The target is an HTH cro/C1-type domain-containing protein from Bacillaceae, a member of a helix-turn-helix family best known for binding DNA. The binder is an antibody Fv, with a heavy chain (HC) and a light chain (LC), each numbered straight through from its own first residue.

Target sequence: MTVLREIRESKGYTINEVSKGSQIPSSTLYDVESGRKGLITSRAKSIANFLGVPIENLFFATYYRAKLE
Starting antibody, HC then LC: VH: QVQLQQSGAELVKPGASVKISCKASGYSSTSFFMNWVKQRPGKGLEWIGQIFPKLGITNYNGKFKGKATLTADKSSSTAYMQFSSLTSEDSAVYFCARISRSARGAFAYWGQGTTLTVSS VL: DIQMTQTTSSLSASLGDRVSISCRASQDVSKLLNWYQQKPDGTVKLLIHYGDKLASGVPSRFSGSGFGTDYSLTITNLEQEDIATYFCQQHFTGSITFGAGTKLEIK

Co-folded model of the target and the binder:
């Protein structure tokens, strides 16, 4: 069980309610919450803002992009 | 059958610190947010913040950031709220309240309240 | 933060009456709106969750209604034990807020 799912369930939200509040499709949230799919930063921030939880508590940032000159 | 038992009343001087406890019993779970609520005499309810004891994740009302610190001891099923630099504005009754999934995250269980009096 | 407004701060009614207490949110809370009762001794209990769902053990003379931004708690056949302050509360966002409360007295 992902931290995202635990937080969502512990706050009493359904996936559809998170979808409405984050403006991310429910099917995407299902896959993300199960750990099968990642998200771009803007979508991850939207979920974190809706839940009121720091983004770093919900998601790993597993990649770094090289800085442009 | 969840029961929340809070520590007893506190009488403290301005500038002091205090730590209030809330022990959960009955069907125990660290997988639920524990919430803290302030009520000044004759006033409404004001949400302070919440903690998810399993992972130590906290979320605060901006008014209480830097004033209140929420912690939990998973092994004893006890949540704590600590205030520092107390003033008379902090005199209030403080409640812990736990959410329930069957009530869609409403505060289904409430502690009895802890009265804090800050006086010189 | 979502502001919760209960415009009536106190309400006086007679035994057997029907009363309604209003609560307005500053934005759509998608029925993630709860009602709590605080008795004069200070004890608090959940009455209504998800806008209109009766909590376990609460008498059916209590009911909730509303959607979007506008919600109401209705109490029918008022009894002496209904002397209390009633608070609405939203939890649609991670920043939980309460209404200021409506104190009910029975004359």
């Amino acid at each position: 069980m992902t931290v995202l799912r635990e937080i969502r369930e512990s706050k009493g939200y359904t996936i559809n309610e998170v979808s409405k509040g984050s403006q991310i499709p429910s099917s995407t949230l299902y896959d993300v919450e199960s750990g099968r799919k990642g998200l771009i930063t803007s979508r991850a921030k939207s979920i974190a803002n809706f839940l009121g939880v720091p983004i770093e508590n919900l998601f790993f940032a597993t990649y770094y992009r090289a800085k442009l000159e | 059958q969840v029961q929340l038992q809070q520590s007893g009343a506190e009488l403290v001087k301005p500038g002091a610190s205090v730590k209030i406890s809330c022990k959960a019993s009955g069907y125990s779970s660290t997988s639920f947010f524990m919430n803290w609520v302030k009520q000044r005499p004759g006033k409404g309810l004001e949400w302070i913040g919440q903690i998810f004891p399993k992972l130590g994740i906290t979320n605060y009302n901006g008014k209480f950031k830097g004033k209140a610190t929420l912690t939990a001891d998973k092994s004893s099923s006890t949540a704590y709220m600590q205030f520092s630099s107390l003033t008379s504005e902090d005199s209030a009754v403080y409640f812990c309240a736990r959410i329930s999934r069957s009530a869609r995250g409403a505060f289904a269980y409430w502690g009895q309240g802890t009265t804090l009096t800050v006086s010189s | 933060d979502i502001q919760m407004t209960q415009t009536t701060s106190s309400l006086s009614a007679s035994l057997g009456d029907r009363v309604s207490i209003s609560c307005r949110a500053s934005q759509d809370v998608s029925k993630l709106l709860n009602w709590y009762q605080q008795k004069p001794d200070g004890t608090v209990k959940l009455l209504i969750h998800y806008g209109d769902k009766l909590a376990s053990g609460v008498p059916s003379r209590f009911s909730g209604s509303g959607f979007g931004t506008d919600y109401s708690l209705t109490i029918t056949n008022l009894e002496q034990e209904d002397i209390a302050t009633y608070f609405c509360q939203q939890h649609f966002t991670g920043s939980i807020t309460f209404g200021a409360g409506t104190k009910l007295e029975i004359k």

The structures here are all computed, and every effect comes from how a structure prediction model rates the interface; none has been confirmed by experiment.

The site combines greasy and charged patches. On the target, V3, E6, I7, S10 and K11 lie along one helical stretch, followed by the loop residues G12 and Y13. E17, K20 and G21 sit on the next helix, and F50, G52, V53 and N57 form a further patch. In the starting model the HC covers the first stretch: F33 and F52 pack against I7 and S10, L55 reaches V3, and K54 forms a salt bridge with E6. HC I57 packs on I7, V53 and N57, while HC R104 pairs with E17. The LC takes the other side, with D28 bridging to K20, L32 against Y13 and E17, and F92 against G21 and F50. This is the first baseline.

The first design carries HC F33T + HC L55I + HC I57P, and here predicted binding falls sharply, so the baseline stays. In the baseline, F33 packs on target I7, S10 and K11, L55 on V3, and I57 on I7, V53 and N57. None of the three replacements is placed confidently enough in the model to read its contacts. Losing bulk at F33 may hurt, since threonine is much smaller and less greasy, but the three mutations came together and their shares can't be separated.

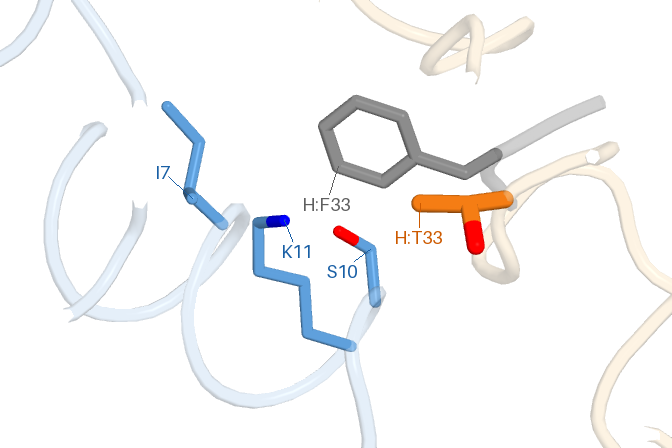
HC F33T, with the old side chain in gray, the new one in orange and target residues I7, S10 and K11 in blue. Throughout, dashed lines are the polar contacts of just the one model drawn; some don't hold up in repeat predictions, and the text doesn't count them.

Next comes HC T58M, in CDR-H2. Next to the baseline, this variant is predicted to bind the target about equally well, and it is not carried forward. T58 only grazes target P54, and M58 does little more, touching P54 and G52 lightly. A longer, greasier side chain probably changes little where there is so little contact to build on.

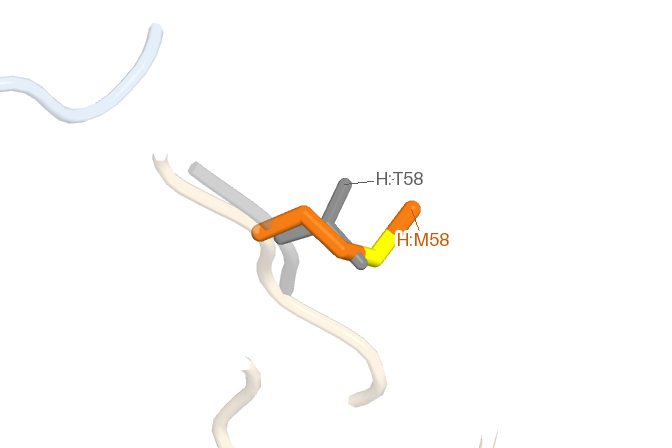
HC T58M, where no target residue is close enough to be drawn.

LC T93G strips a CDR-L3 side chain down to a single hydrogen. The variant probably binds more strongly, according to the model, and it becomes the new baseline. T93 made only light contact with target Y13 and F50; G93 instead forms a hydrogen bond to Y13 through its own backbone. Glycine's small size may let the loop come close enough for that. The gain comes despite the loss of a hydrogen bond from HC N59 to the backbone of target G52.

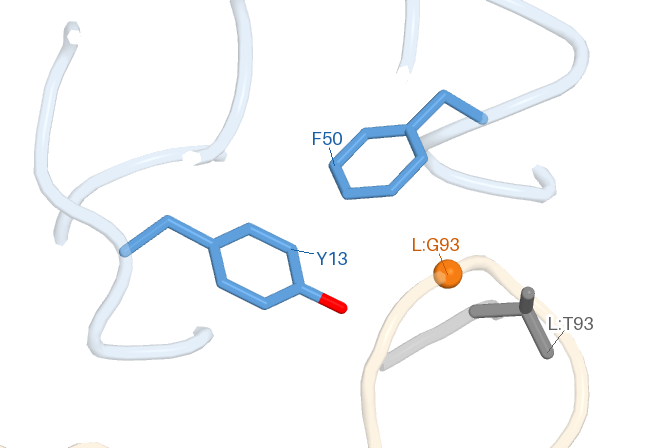
LC T93G beside target residues Y13 and F50.

The same position is then changed again, with LC G93N. Measured against the new baseline, the prediction is far worse, and G93 stays. The backbone hydrogen bond to target Y13 disappears, and N93 makes only slight contact with Y13, N49 and F50. Elsewhere HC N59 regains its bond to G52, but HC R104 loses one to the backbone of G12, and LC F92 no longer packs on K20. A plausible reading is that a larger, polar side chain is a poor fit here.

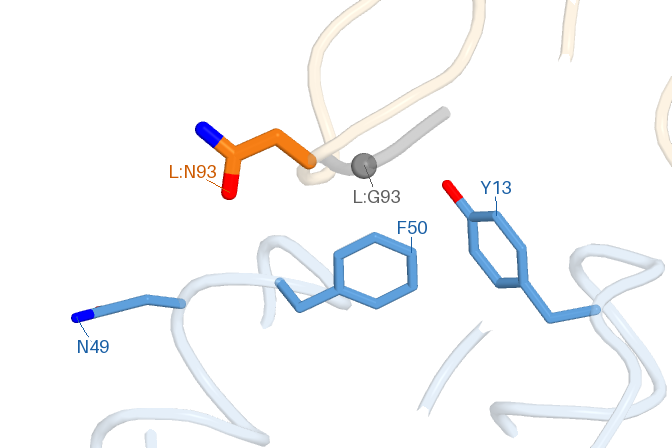
LC G93N beside target residues Y13, N49 and F50.

One residue along is LC F92W, which swaps one aromatic ring for a larger one. Once it is made, the binder is expected to grip the target about as tightly as the baseline does, so F92 is kept. F92 packs on target K20, G21 and F50; W92 keeps all three and adds E17. The extra contact brings no predicted gain, perhaps because phenylalanine already supplies the flat, greasy surface this spot needs.

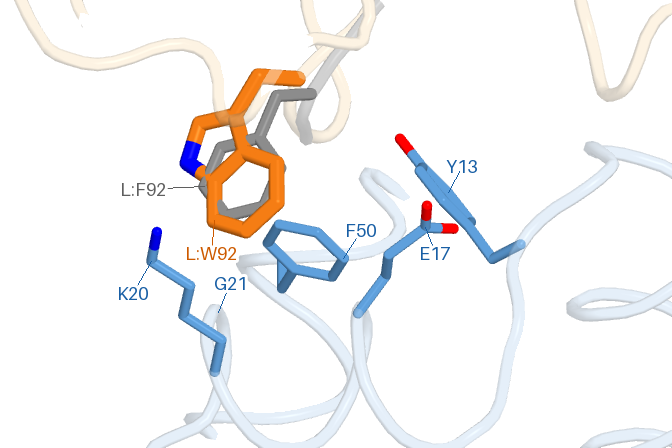
LC F92W against target residues Y13, E17, K20, G21 and F50.

LC H91I replaces a polar ring with a greasy, branched side chain. Here predicted binding holds steady, and the baseline is unchanged. Residue 91 meets the target through its backbone, which bonds to Y13 with either histidine or isoleucine in place. That probably explains why the side chain matters so little.

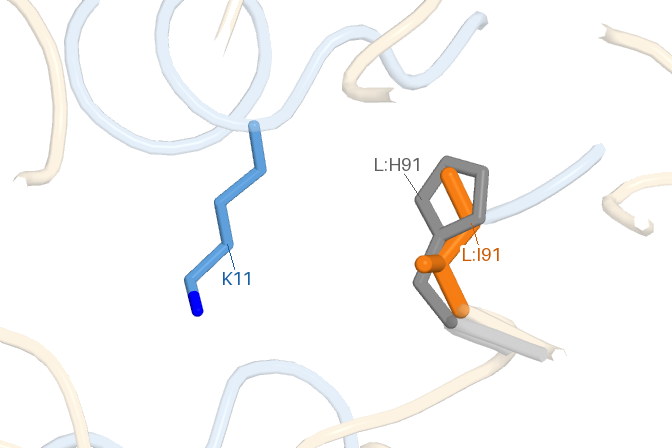
LC H91I, with target residue K11 drawn.

In CDR-H3, HC I99V trims one carbon from the side chain. Next to the baseline, this variant is predicted to bind the target better, and it is carried forward. The contacts don't show why: I99 packs on target K11, whereas V99 gives that up and only brushes S10.

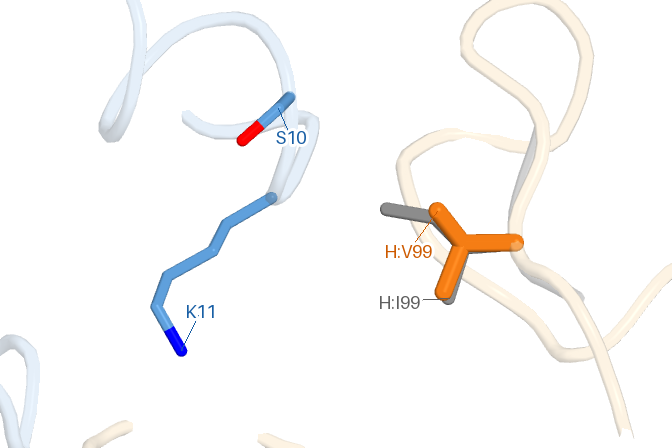
HC I99V near target residues S10 and K11.

Three mutations now arrive together, HC I57Y + HC R101Y + LC F92Y, each installing a tyrosine. The variant probably binds much less strongly, by the model's estimate, and the baseline stands. Y57 gains hydrogen bonds to the backbone of target G52 and V53 but no longer packs on I7. Y101 still packs on E9, as R101 did, while Y92 keeps F50 and drops K20 and G21. Lost greasy contact at positions 57 and 92 could outweigh the new polar bonds, though the trio can't be untangled.

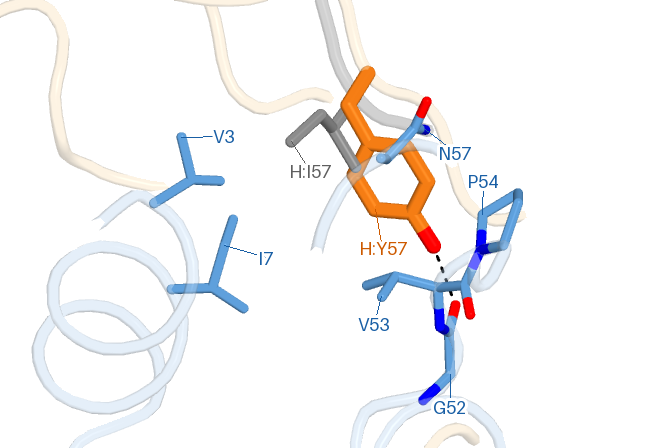
HC I57Y, one of the three mutations, with target residues V3, I7, G52, V53, P54 and N57.

HC F52Y adds a single hydroxyl to an aromatic ring in CDR-H2. Compared with the baseline, the prediction comes out equivalent, so F52 remains for now. Y52 keeps the packing on target E6, I7 and S10 and gains a hydrogen bond to E6. The ring probably does most of the work, with the extra bond adding little by itself.

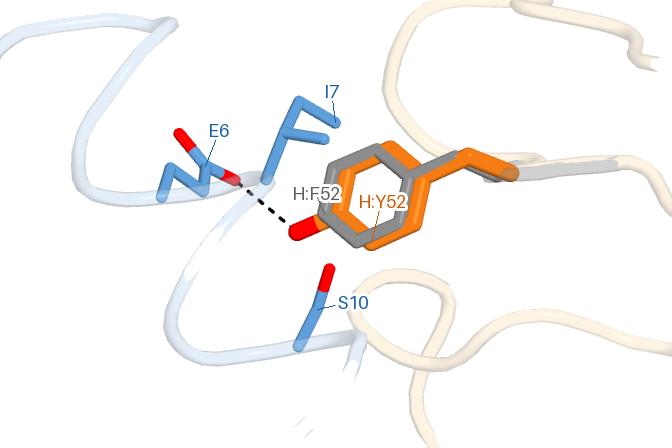
HC F52Y against target residues E6, I7 and S10.

HC R104G removes a long, positively charged side chain from CDR-H3. Once it is made, the binder is predicted to grip the target more loosely than the baseline does, and R104 is retained. R104 forms a salt bridge with target E17 and a hydrogen bond to the backbone of G12; G104 only skims K11 and G12. Glycine has no charge to offer the acidic E17, which likely accounts for the drop.

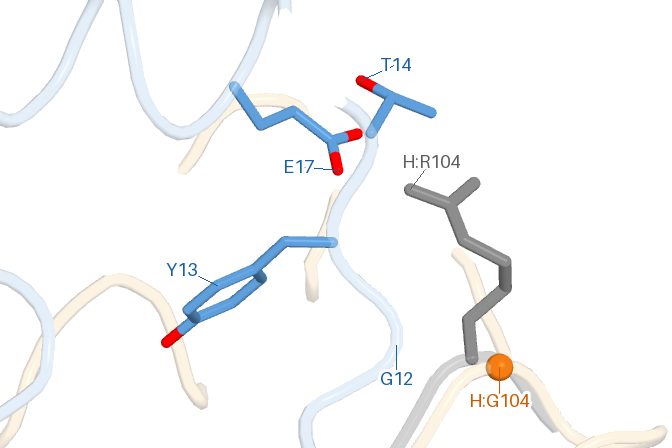
HC R104G near target residues G12, Y13, T14 and E17.

The next design combines HC F52Y + HC L55Y + HC V99T. Here predicted binding rises, and the triple variant becomes the new baseline. Y52 packs as F52 did and now bonds to both E6 and S10 on the target. Y55 keeps L55's packing on V3 and adds both packing and a hydrogen bond on E6. T99, like V99, barely meets S10. Away from the mutations, LC Y50 gains a hydrogen bond to E17, and HC R104 packs on G12. Tyrosines that pair greasy rings with polar hydroxyls seem well suited to a patch where V3 and I7 sit beside E6. F52Y alone was neutral in the earlier baseline, but nothing isolates L55Y or V99T, so the credit stays shared.

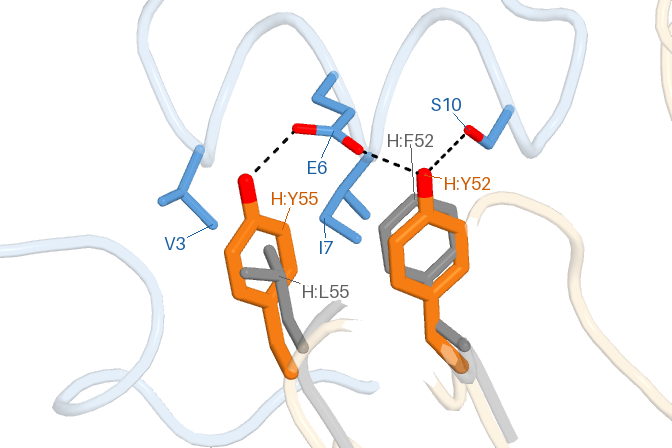
HC F52Y and HC L55Y with target residues V3, E6, I7 and S10.

LC F92T takes the aromatic ring away altogether. Next to the baseline, this variant is predicted to bind the target worse, and F92 stays. The packing on target K20, G21 and F50 shrinks to light contact with Y13 and F50. The hydrogen bond from LC Y50 to E17 goes too, while HC R101 picks up packing on S10. Threonine is probably too small to fill the space.

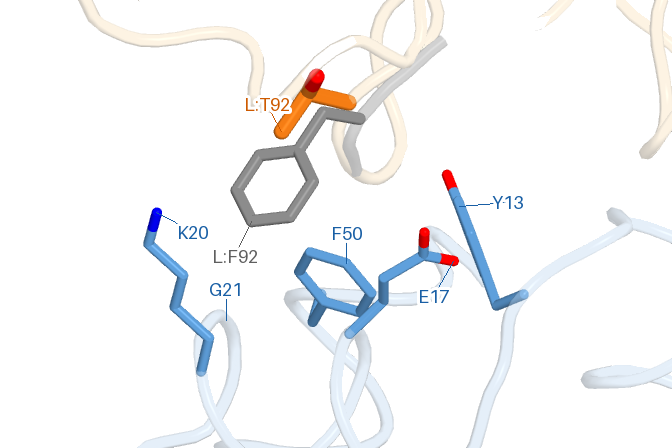
LC F92T with target residues Y13, E17, K20, G21 and F50.

Another trio follows: HC F33V + HC Y55L + LC G93N. The variant probably binds far less strongly, on the model's reckoning, and the baseline is kept. V33 holds on to target S10 but loses I7 and K11. L55 still packs on V3 and E6, and adds I7, but can't replace the tyrosine's hydrogen bond to E6. N93 packs on F50 without the backbone bond to Y13. G93N was also far worse alone in an earlier baseline, so it is a likely contributor, but the other two shares remain unknown.

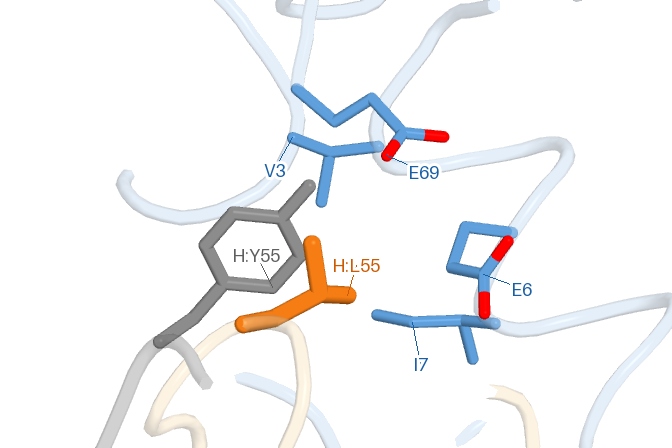
HC Y55L, one of the three mutations, with target residues V3, E6, I7 and E69.

HC S31N lengthens a polar side chain in CDR-H1. Set against the baseline, the prediction is equivalent, and S31 stays. S31 lightly touches target E6 and S10, and N31 touches only E6. Trading one small polar group for another at the edge of the contact probably changes little.

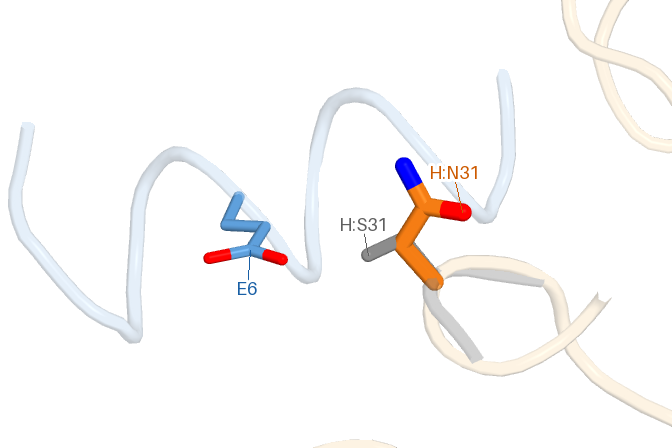
HC S31N near target residue E6.

LC L32I only moves a branch within a greasy side chain. Once it is made, the binder should, by prediction, grip the target about as tightly as the baseline does, and L32 is retained. Both residues pack on target Y13 and E17. Similar size and greasiness likely make them interchangeable.

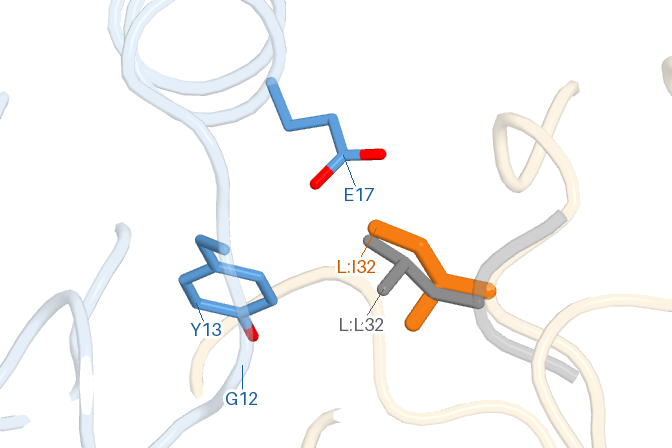
LC L32I against target residues G12, Y13 and E17.

The best design overall is therefore the one that joined HC F52Y + HC L55Y + HC V99T to the earlier LC T93G. Its predicted binding is far better than the starting antibody's.

Final antibody, HC then LC: VH: QVQLQQSGAELVKPGASVKISCKASGYSSTSFFMNWVKQRPGKGLEWIGQIYPKYGITNYNGKFKGKATLTADKSSSTAYMQFSSLTSEDSAVYFCARTSRSARGAFAYWGQGTTLTVSS VL: DIQMTQTTSSLSASLGDRVSISCRASQDVSKLLNWYQQKPDGTVKLLIHYGDKLASGVPSRFSGSGFGTDYSLTITNLEQEDIATYFCQQHFGGSITFGAGTKLEIK

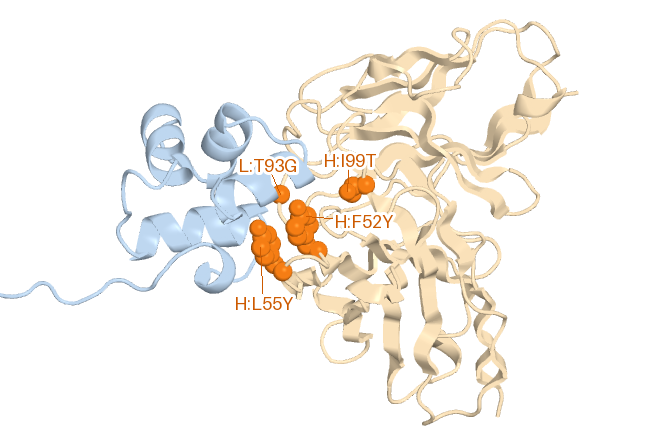
The whole final complex, with the target in pale blue, the binder in pale orange and the side chains that differ from the start as orange spheres.

What does this target want from a binder? Along V3, E6, I7 and S10, the predictions favor large aromatics from the HC. Positions 52 and 55 do well as tyrosines, at least as a set with T99, and F33 looks worth keeping, although its smaller replacements were only tried in company. I57 also seems best left greasy, with the same caution, since proline and tyrosine both appeared in losing combinations. Near E17, HC R104 supplies a positive charge that glycine can't replace.

On the LC side, position 93 favors glycine: threonine was predicted weaker and asparagine much weaker. Position 92 wants a big aromatic such as phenylalanine or tryptophan, not threonine, with tyrosine unresolved because it was tested only in a group. Position 32 accepts leucine or isoleucine, and 91 tolerates a new side chain because its backbone makes the contact. HC 31 and 58 offer little leverage, and HC 99 responds for reasons the contacts don't reveal. The salt bridges from HC K54 to E6 and from LC D28 to K20 fit the target's charges, but neither was tested by mutation.